# Reshaping a minibinder for YvoA, side chain by side chain

A phenylalanine sits on a strand of the bacterial transcriptional repressor YvoA, forming a greasy patch with a leucine and a tyrosine. Nearby lie several arginines and a strand edge available for pairing. This is the site our 74-residue minibinder is modelled against.

Target sequence: MFEAYHLDKSKGAAPLYHQLKQILKKEIEEGNFIKGSLFPCEKDLMNTFGVSRTTVRQALGDLSNLGYLRGERGIGTIVTFSKINERMQSVISFSEEMQRHGVIMSTSHCSIGSEAASKYIAQHLDVKEGERVFHLIRVRCADSVPLVYSDTYLPGGLDLPLNEATYNASLYDFLRKERDIVVASAQDTLEAMLADGQMAAFLKIPLYTAVFKRTRKGFDQDGRQVEFSVSCYPGEKYKYTIEL

Starting binder: GFYEITIPMPDHPLAREVARELRRVFGGDDDNISVTDDDITMRVELDDDSDFQFAVLVQIIMYVVERVEAEARR

Folding the sequences together gives this model.
């Protein structure tokens, strides 16, 4: 992993911590450490490069300040860098610009209730069967055209208002602002399927046309699950086309 | 937030080809877009959870999957 690298300890060379920082930065940028994975600990780096703990701590501190790494108490150092974020930021910026220039978001359907968790929901939301959970159903639209149908379950401990108007905007913004819950990560499965009758009605698409189903488990800043949802997107391409 | 998106490709010899094309389109690498047991996993960070942005992302991903599958069936 680091076998090709050695530090230049000769007079006139850059400080060891700077050399180490550049090596580690390059390895992360080249994808040898994936985002979310555990980075080698201080002891491993000391042994690998033959340098002091102070040198390692300074290099890691610099990388943390640059957004490459993050310390997690009781776990170690986690990689936070990903090149794909730069490309995704371009897609995000394009989408935000489209929204600013006239895409009007709306909600054509919203219902929220509280119910006892079924066996299936309890398993997928990581709560006990029979435990109270919230069930939120929404259809979000761009320019009055259905964009996504979402069927969302959340733990009862979140104390969500049963006022539908509360959820006309971003659910995650509500959780952050009103409940101090950041949905920090999610595990998604994305698959194509054909629209059934209910989906066709909600999305205003023909029966048996393609939809893309996203199954999500969402987690807060402490790693606790706060969401299990199934969302469906129309498979019809390109009202909001991005050239590939 | 951090999203790990899995695209199941069961019994699919083209998972690696799809992953390669996704890397080309999104600029990722083997760590950000990987294949495990013929499932494709994309690892992305989004600063905003906009429904519109995620819908655009979904459409691009599925367009690539469908295009690779269609080209392979010729």
């Amino acid at each position: 992993m680091f076998e090709a690298y050695h530090l230049d300890k000769s007079k006139g060379a850059a400080p060891l911590y700077h050399q180490l920082k550049q090596i580690l930065k390059k390895e992360i940028e080249e994808g040898n450490f994936i985002k979310g994975s555990l980075f080698p600990c201080e002891k491993d780096l000391m042994n690998t490069f033959g340098v002091s703990r102070t040198t390692v701590r300074q290099a890691l501190g610099d990388l943390s300040n640059l957004g490459y790494l993050r310390g997690e108490r009781g776990i170690g150092t986690i990689v936070t860098f990903s090149k794909i974020n730069e490309r995704m930021q371009s897609v995000i910026s394009f989408s935000e610009e489209m929204q600013r220039h006239g895409v009007i978001m709306s909600t054509s359907h919203c219902s929220i209730g509280s119910e006892a968790a079924s066996k299936y929901i309890a398993q997928h939301l990581d709560v006990k069967e029979g435990e109270r959970v919230f069930h939120l159903i929404r259809v979000r639209c761009a320019d009055s055209v259905p964009l996504v149908y979402s069927d969302t379950y959340l733990p009862g401990g979140l104390d969500l208002p049963l006022n539908e108007a509360t959820y006309n905007a971003s659910l995650y913004d509500f959780l952050r602002k009103e409940r101090d819950i950041v949905v920090a990560s999610a595990q998604d499965t994305l698959e194509a399927m054909l629209a059934d009758g209910q989906m066709a009605a909600f999305l205003k698409i023909p029966l048996y046309t393609a939809v893309f189903k996203r199954t999500r488990k969402g987690f807060d800043q402490d790693g606790r699950q706060v969401e299990f949802s199934v969302s469906c997107y129309p498979g019809e391409k390109y009202k909001y086309t991005i050239e590939l | 937030g951090f999203y790990e998106i899995t695209i199941p490709m069961p019994d699919h010899p083209l998972a690696r080809e799809v992953a390669r094309e996704l890397r080309r389109v999104f600029g990722g690498d083997d760590d950000n877009i990987s294949v495990t047991d013929d499932d494709i996993t994309m690892r992305v960070e989004l600063d905003d959870d906009s429904d519109f942005q995620f819908a655009v992302l979904v459409q691009i991903i599925m367009y690539v999957v469908e295009r690779v599958e269609a080209e392979a069936r010729r």

All structures and binding effects here are computed predictions; none is measured in a laboratory.

That phenylalanine is the target's F212, and the binder's second helix lies across it. The binder's first strand pairs with the target's backbone from A184 to L190, while its first helix and third strand cover target I84 and M88. Each mutant is built on the running best, initially the starting design, and compared with it.

## F26L/D51Y

What is the expected binding outcome of F26L/D51Y? Probably greatly diminished binding. The binder's F26, in the first helix, rests against target I84 and M88, and its D51, in the second, forms a salt bridge with target R140. Leucine offers less surface and tyrosine no negative charge, but the mutant cannot be placed reliably, so its contacts are unknown.

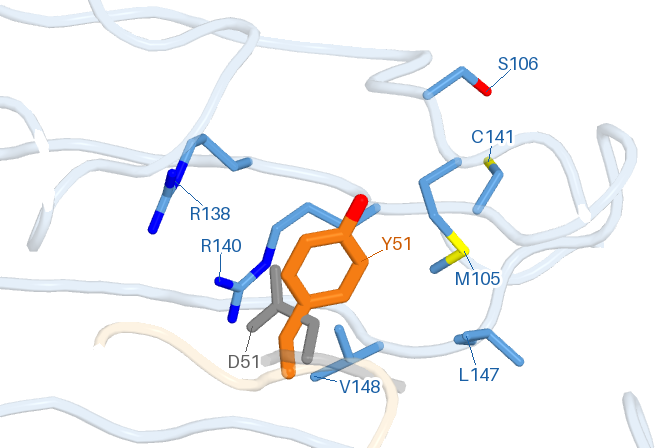
D51Y near target R138 and R140, with the old side chain gray, the new one orange and target residues blue. Dashes in these pictures mark polar contacts in a single prediction; the text counts only contacts that most of the models share.

## R24S/F26M/V44A

Does R24S/F26M/V44A compromise binding? Yes, severely, in the prediction. Binder R24 only grazes target R87, but F26 and third-strand V44 both cover target I84 and M88. None of the new residues keeps a steady contact, suggesting that this hydrophobic cluster loosens.

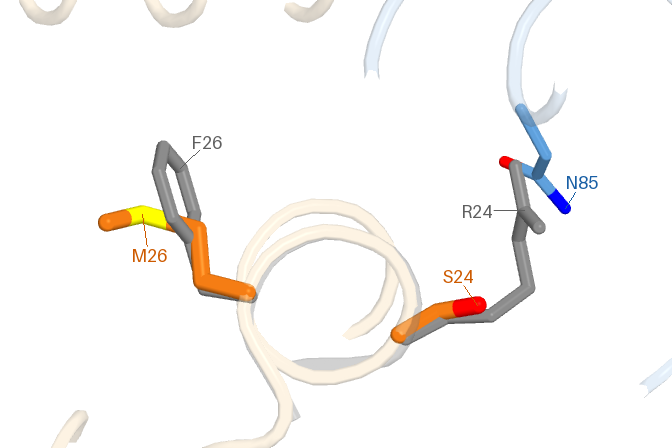
F26M and R24S near target N85, with the old binder laid onto the new pose.

## P8S/D29Q/D31I

What does P8S/D29Q/D31I do to affinity? It is predicted to lower it sharply. First-strand P8 leans on target T189, whereas serine makes a backbone hydrogen bond with target L190. Binder loop positions 29 and 31 have no lasting contact before or after. The binder shifts, but the contacts do not clearly explain so large a loss.

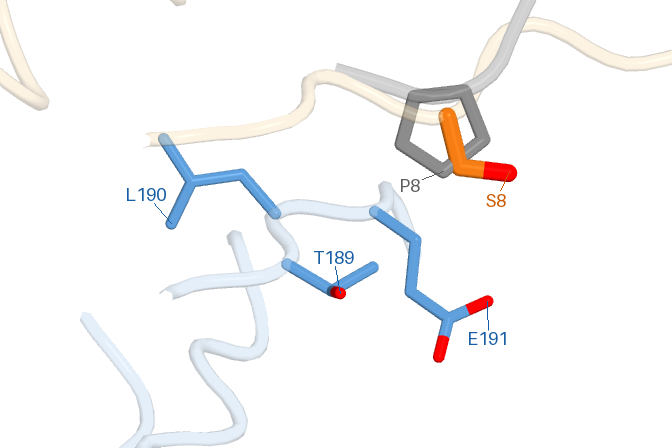
P8S beside target T189 and L190, with the old binder laid onto the new pose.

## I7P/V44N

How is I7P/V44N expected to bind? Probably far more weakly. Binder I7 only brushes target L190, V44 covers target I84 and M88, and the mutant has no dependable placement. Proline lacks the backbone NH used in strand pairing, and asparagine is polar, so either could disturb the binder's own sheet.

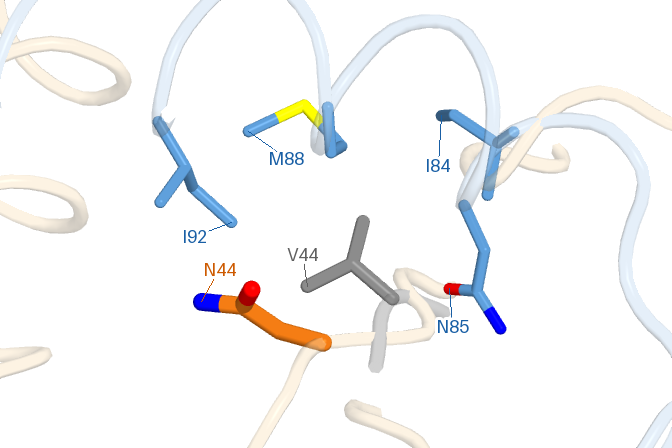
V44N near target I84 and M88, with the mutant laid onto the earlier pose.

## I5M/F26E/M62W

Is binding compromised by I5M/F26E/M62W? Yes, predicted binding suffers badly. Binder M5 keeps isoleucine's contacts with target D188 and L190, but E26 lets go of target I84 and M88, poor partners for a charge. In the second helix, W62 stays on target F212 while trading L190 and A192 for A210 and G235, and the binder shifts. Every F26 replacement so far accompanies a large loss, though never on its own.

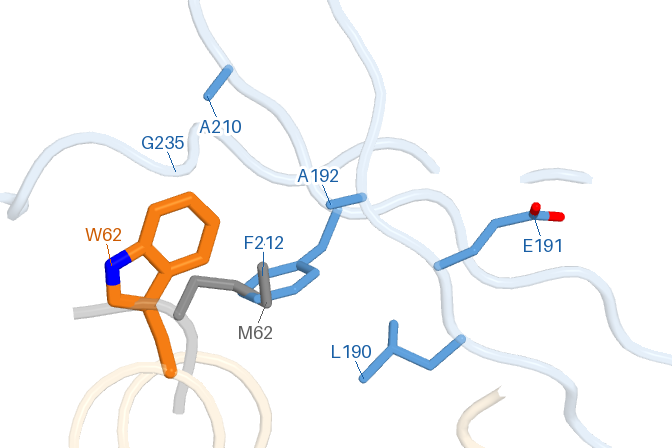
M62W among target L190, A210, F212 and G235.

## F2Q/D48N

What does F2Q/D48N do to affinity? Nothing meaningful; predicted affinity holds steady. Binder Q2 retains the backbone bonds to target A184 and A186, which need no particular side chain, and touches S185. In a binder loop, N48 removes a negative charge near target E96, with no evident net benefit. The starting design remains the running best.

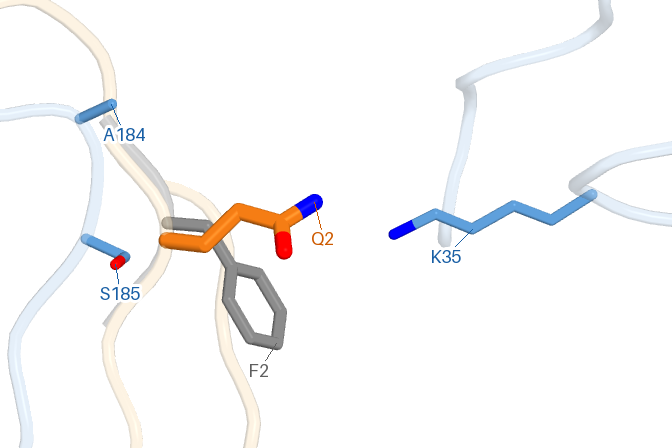
F2Q beside target A184 and S185.

## T6Y/N32W/D49L

What outcome is expected for T6Y/N32W/D49L? Probably unchanged binding. Binder Y6 preserves the strand pairing and adds contact with target Q187. In the loops, W32 stays on target I84 and swaps a hydrogen bond to S82 for contact with R87, while L49 gives up target S170 and Y172 and only skims I92. Gains and losses may cancel.

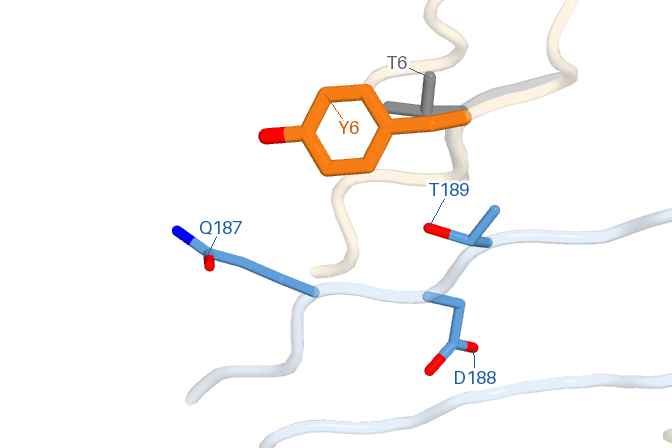
T6Y alongside target Q187, D188 and T189.

## D31S/F52Q

Does D31S/F52Q compromise binding? No, modelled binding is intact. Second-helix F52 nestles among target S95, M98, Q99, L147 and Y240, a pocket that glutamine hardly engages. Binder S31, unlike the aspartate, hydrogen bonds to target T80 and S82. Either that compensates, or the ring matters less than its contacts suggest.

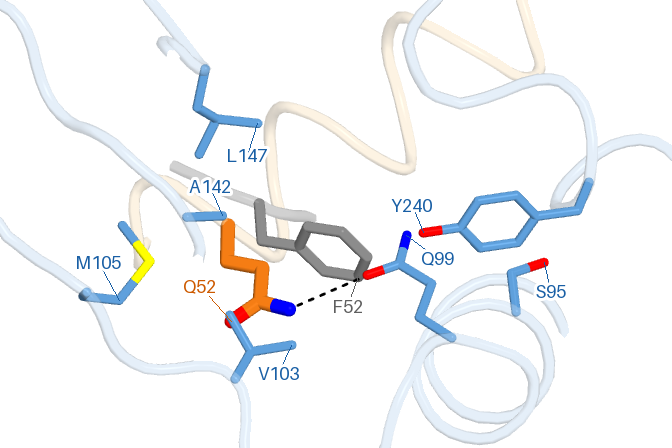
F52Q among target S95, Q99, M105 and L147.

## E4A/V56G

How does E4A/V56G affect affinity? Computed affinity stays about level. Binder A4 keeps the backbone bonds to target A186 and D188, while G56 loses the second-helix valine's contact with target I242. The binder shifts and its N32 and I33 leave target I84, so those contacts appear dispensable.

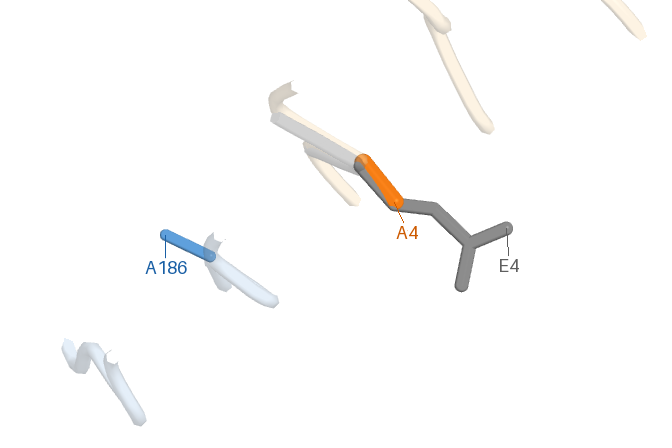
E4A beside target A186, with the old binder laid onto the new pose.

## E45R/D51N/F52Y

What should we expect from E45R/D51N/F52Y? Probably much weaker binding. Third-strand R45 loses glutamate's faint contacts with target N85 and Q89, and binder Y52 occupies much the same pocket as phenylalanine. Binder N51 touches target V148 but forfeits the R140 salt bridge. As with D51Y, the missing charge is a plausible cause, though not an isolated one.

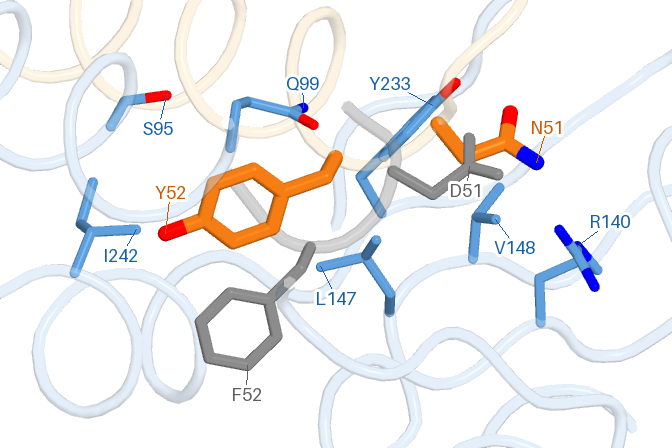
F52Y and D51N near target Q99, R140, L147 and V148.

## F2L/F52L/M62Q

Does F2L/F52L/M62Q weaken binding? No, it is predicted to hold. Binder L2 maintains the strand pairing, L52 retains only target Q99 from its pocket, and Q62 leaves target L190 and A192 while touching F212 and G235. Again, a smaller residue at binder position 52 seems tolerable.

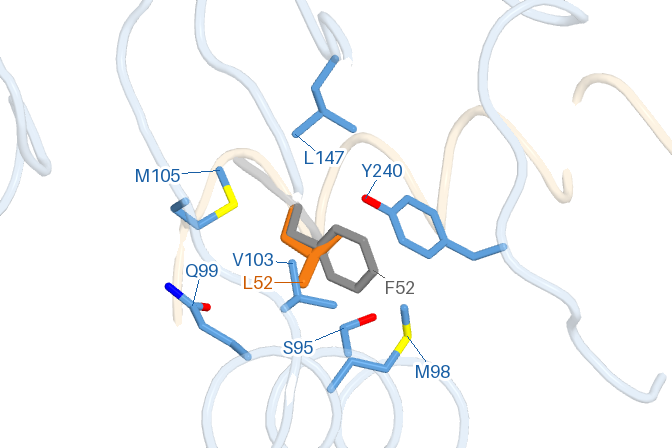
F52L near target M98, Q99 and L147.

## Y3F/F52W

What does Y3F/F52W do to affinity? It lowers it, according to the prediction. First-strand F3 lies against target A186 and R216 as tyrosine does. Binder W52 hydrogen bonds to target S95 and reaches M105, A142 and Y238, leaving Q99 and Y240. The contacts do not explain the decline; tryptophan's bulk or the lost hydroxyl might.

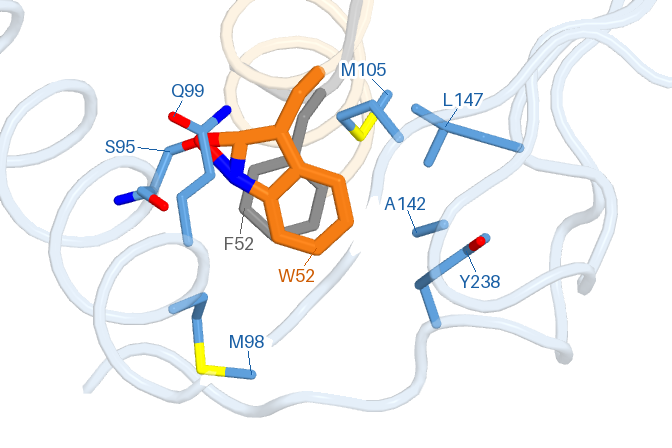
F52W among target S95, M105, A142 and Y238.

## L46K/Q53R

What is the expected outcome of L46K/Q53R? Probably diminished binding. Second-helix R53 turns a hydrogen bond with target E96 into a salt bridge. Third-strand K46, however, abandons target M88 and I92 for V183 and A184, and the lost hydrophobic packing may outweigh the new charge pair. The running best is still the starting design.

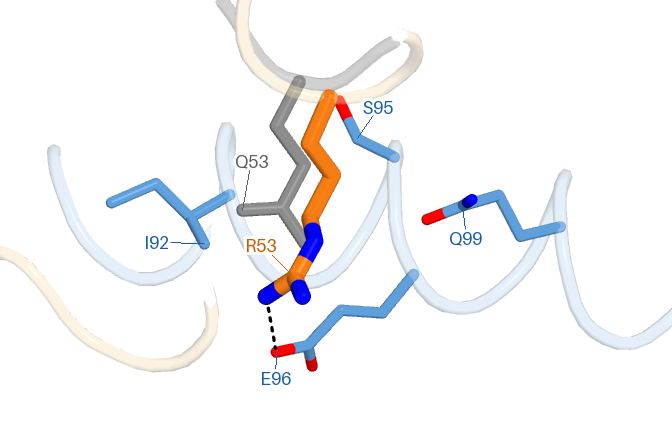
Q53R beside target I92, S95 and E96.

## Y3H/F54Q

Does Y3H/F54Q compromise binding? It doesn't; it is predicted to strengthen it. Binder Y3 and second-helix F54 simply rest against target R216 and R214, respectively. Now H3 hydrogen bonds to R216, and Q54 to both arginines. Arginine is a generous hydrogen bond donor, so acceptors plausibly suit this patch better than greasy rings. Neither replacement is tested alone, and both enter the running best.

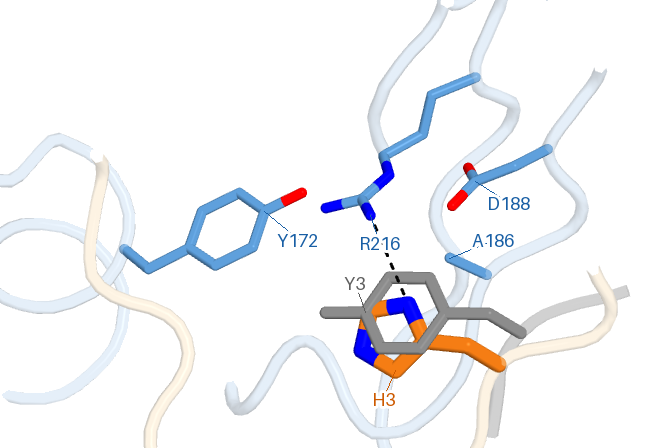
Y3H near target A186, D188 and R216.

## F2L/E4N/Q59F

What does F2L/E4N/Q59F do to affinity? It raises predicted affinity, and the mutant becomes the running best. Second-helix Q59 has no stable partner, whereas phenylalanine settles among target L147, F212, Y233, P234, Y238 and I242. Binder L2 and N4 preserve the strand pairing, with L2 moving from target F81 and its neighbours to I84, and N4 adding hydrogen bonds to target S185 and A186. Filling the hydrophobic pocket is an attractive explanation, but the replacements arrive together.

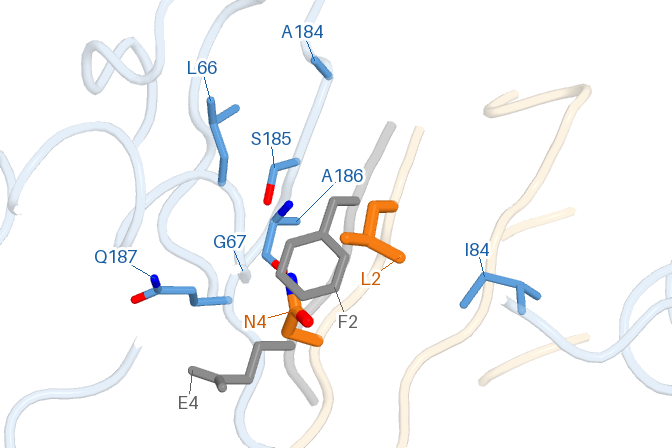
F2L and E4N near target I84, S185 and A186.

## What YvoA wants from a binder

The best design overall carries F2L/Y3H/E4N/F54Q/Q59F. It is predicted to bind far better than the start, with a confidently modelled interface.

Final binder: GLHNITIPMPDHPLAREVARELRRVFGGDDDNISVTDDDITMRVELDDDSDFQQAVLVFIIMYVVERVEAEARR

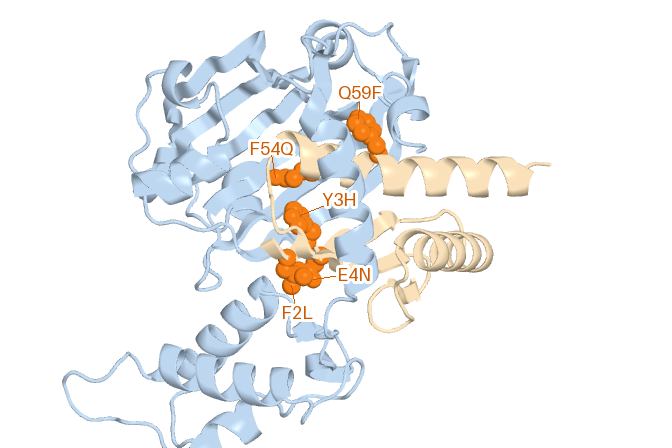
The final complex, with the target pale blue, the binder pale orange and side chains that differ from the start as orange spheres.

The predictions favor a binder strand paired with target A184 to L190 through positions 2, 4 and 6, where side chains can vary. They favor hydrogen bond acceptors at binder positions 3 and 54, facing target R214 and R216. Along the second helix, they favor an aromatic ring at 59, flanked by nonpolar A55 and V58, over the target's patch around F212 and Y233.

Although the evidence comes from combined replacements, the predictions also favor keeping binder D51 opposite target R140, and hydrophobic F26, V44 and L46 near target I84, M88 and I92. They argue against polar or charged residues in that cluster, proline at binder position 7, and anything larger than phenylalanine at 52.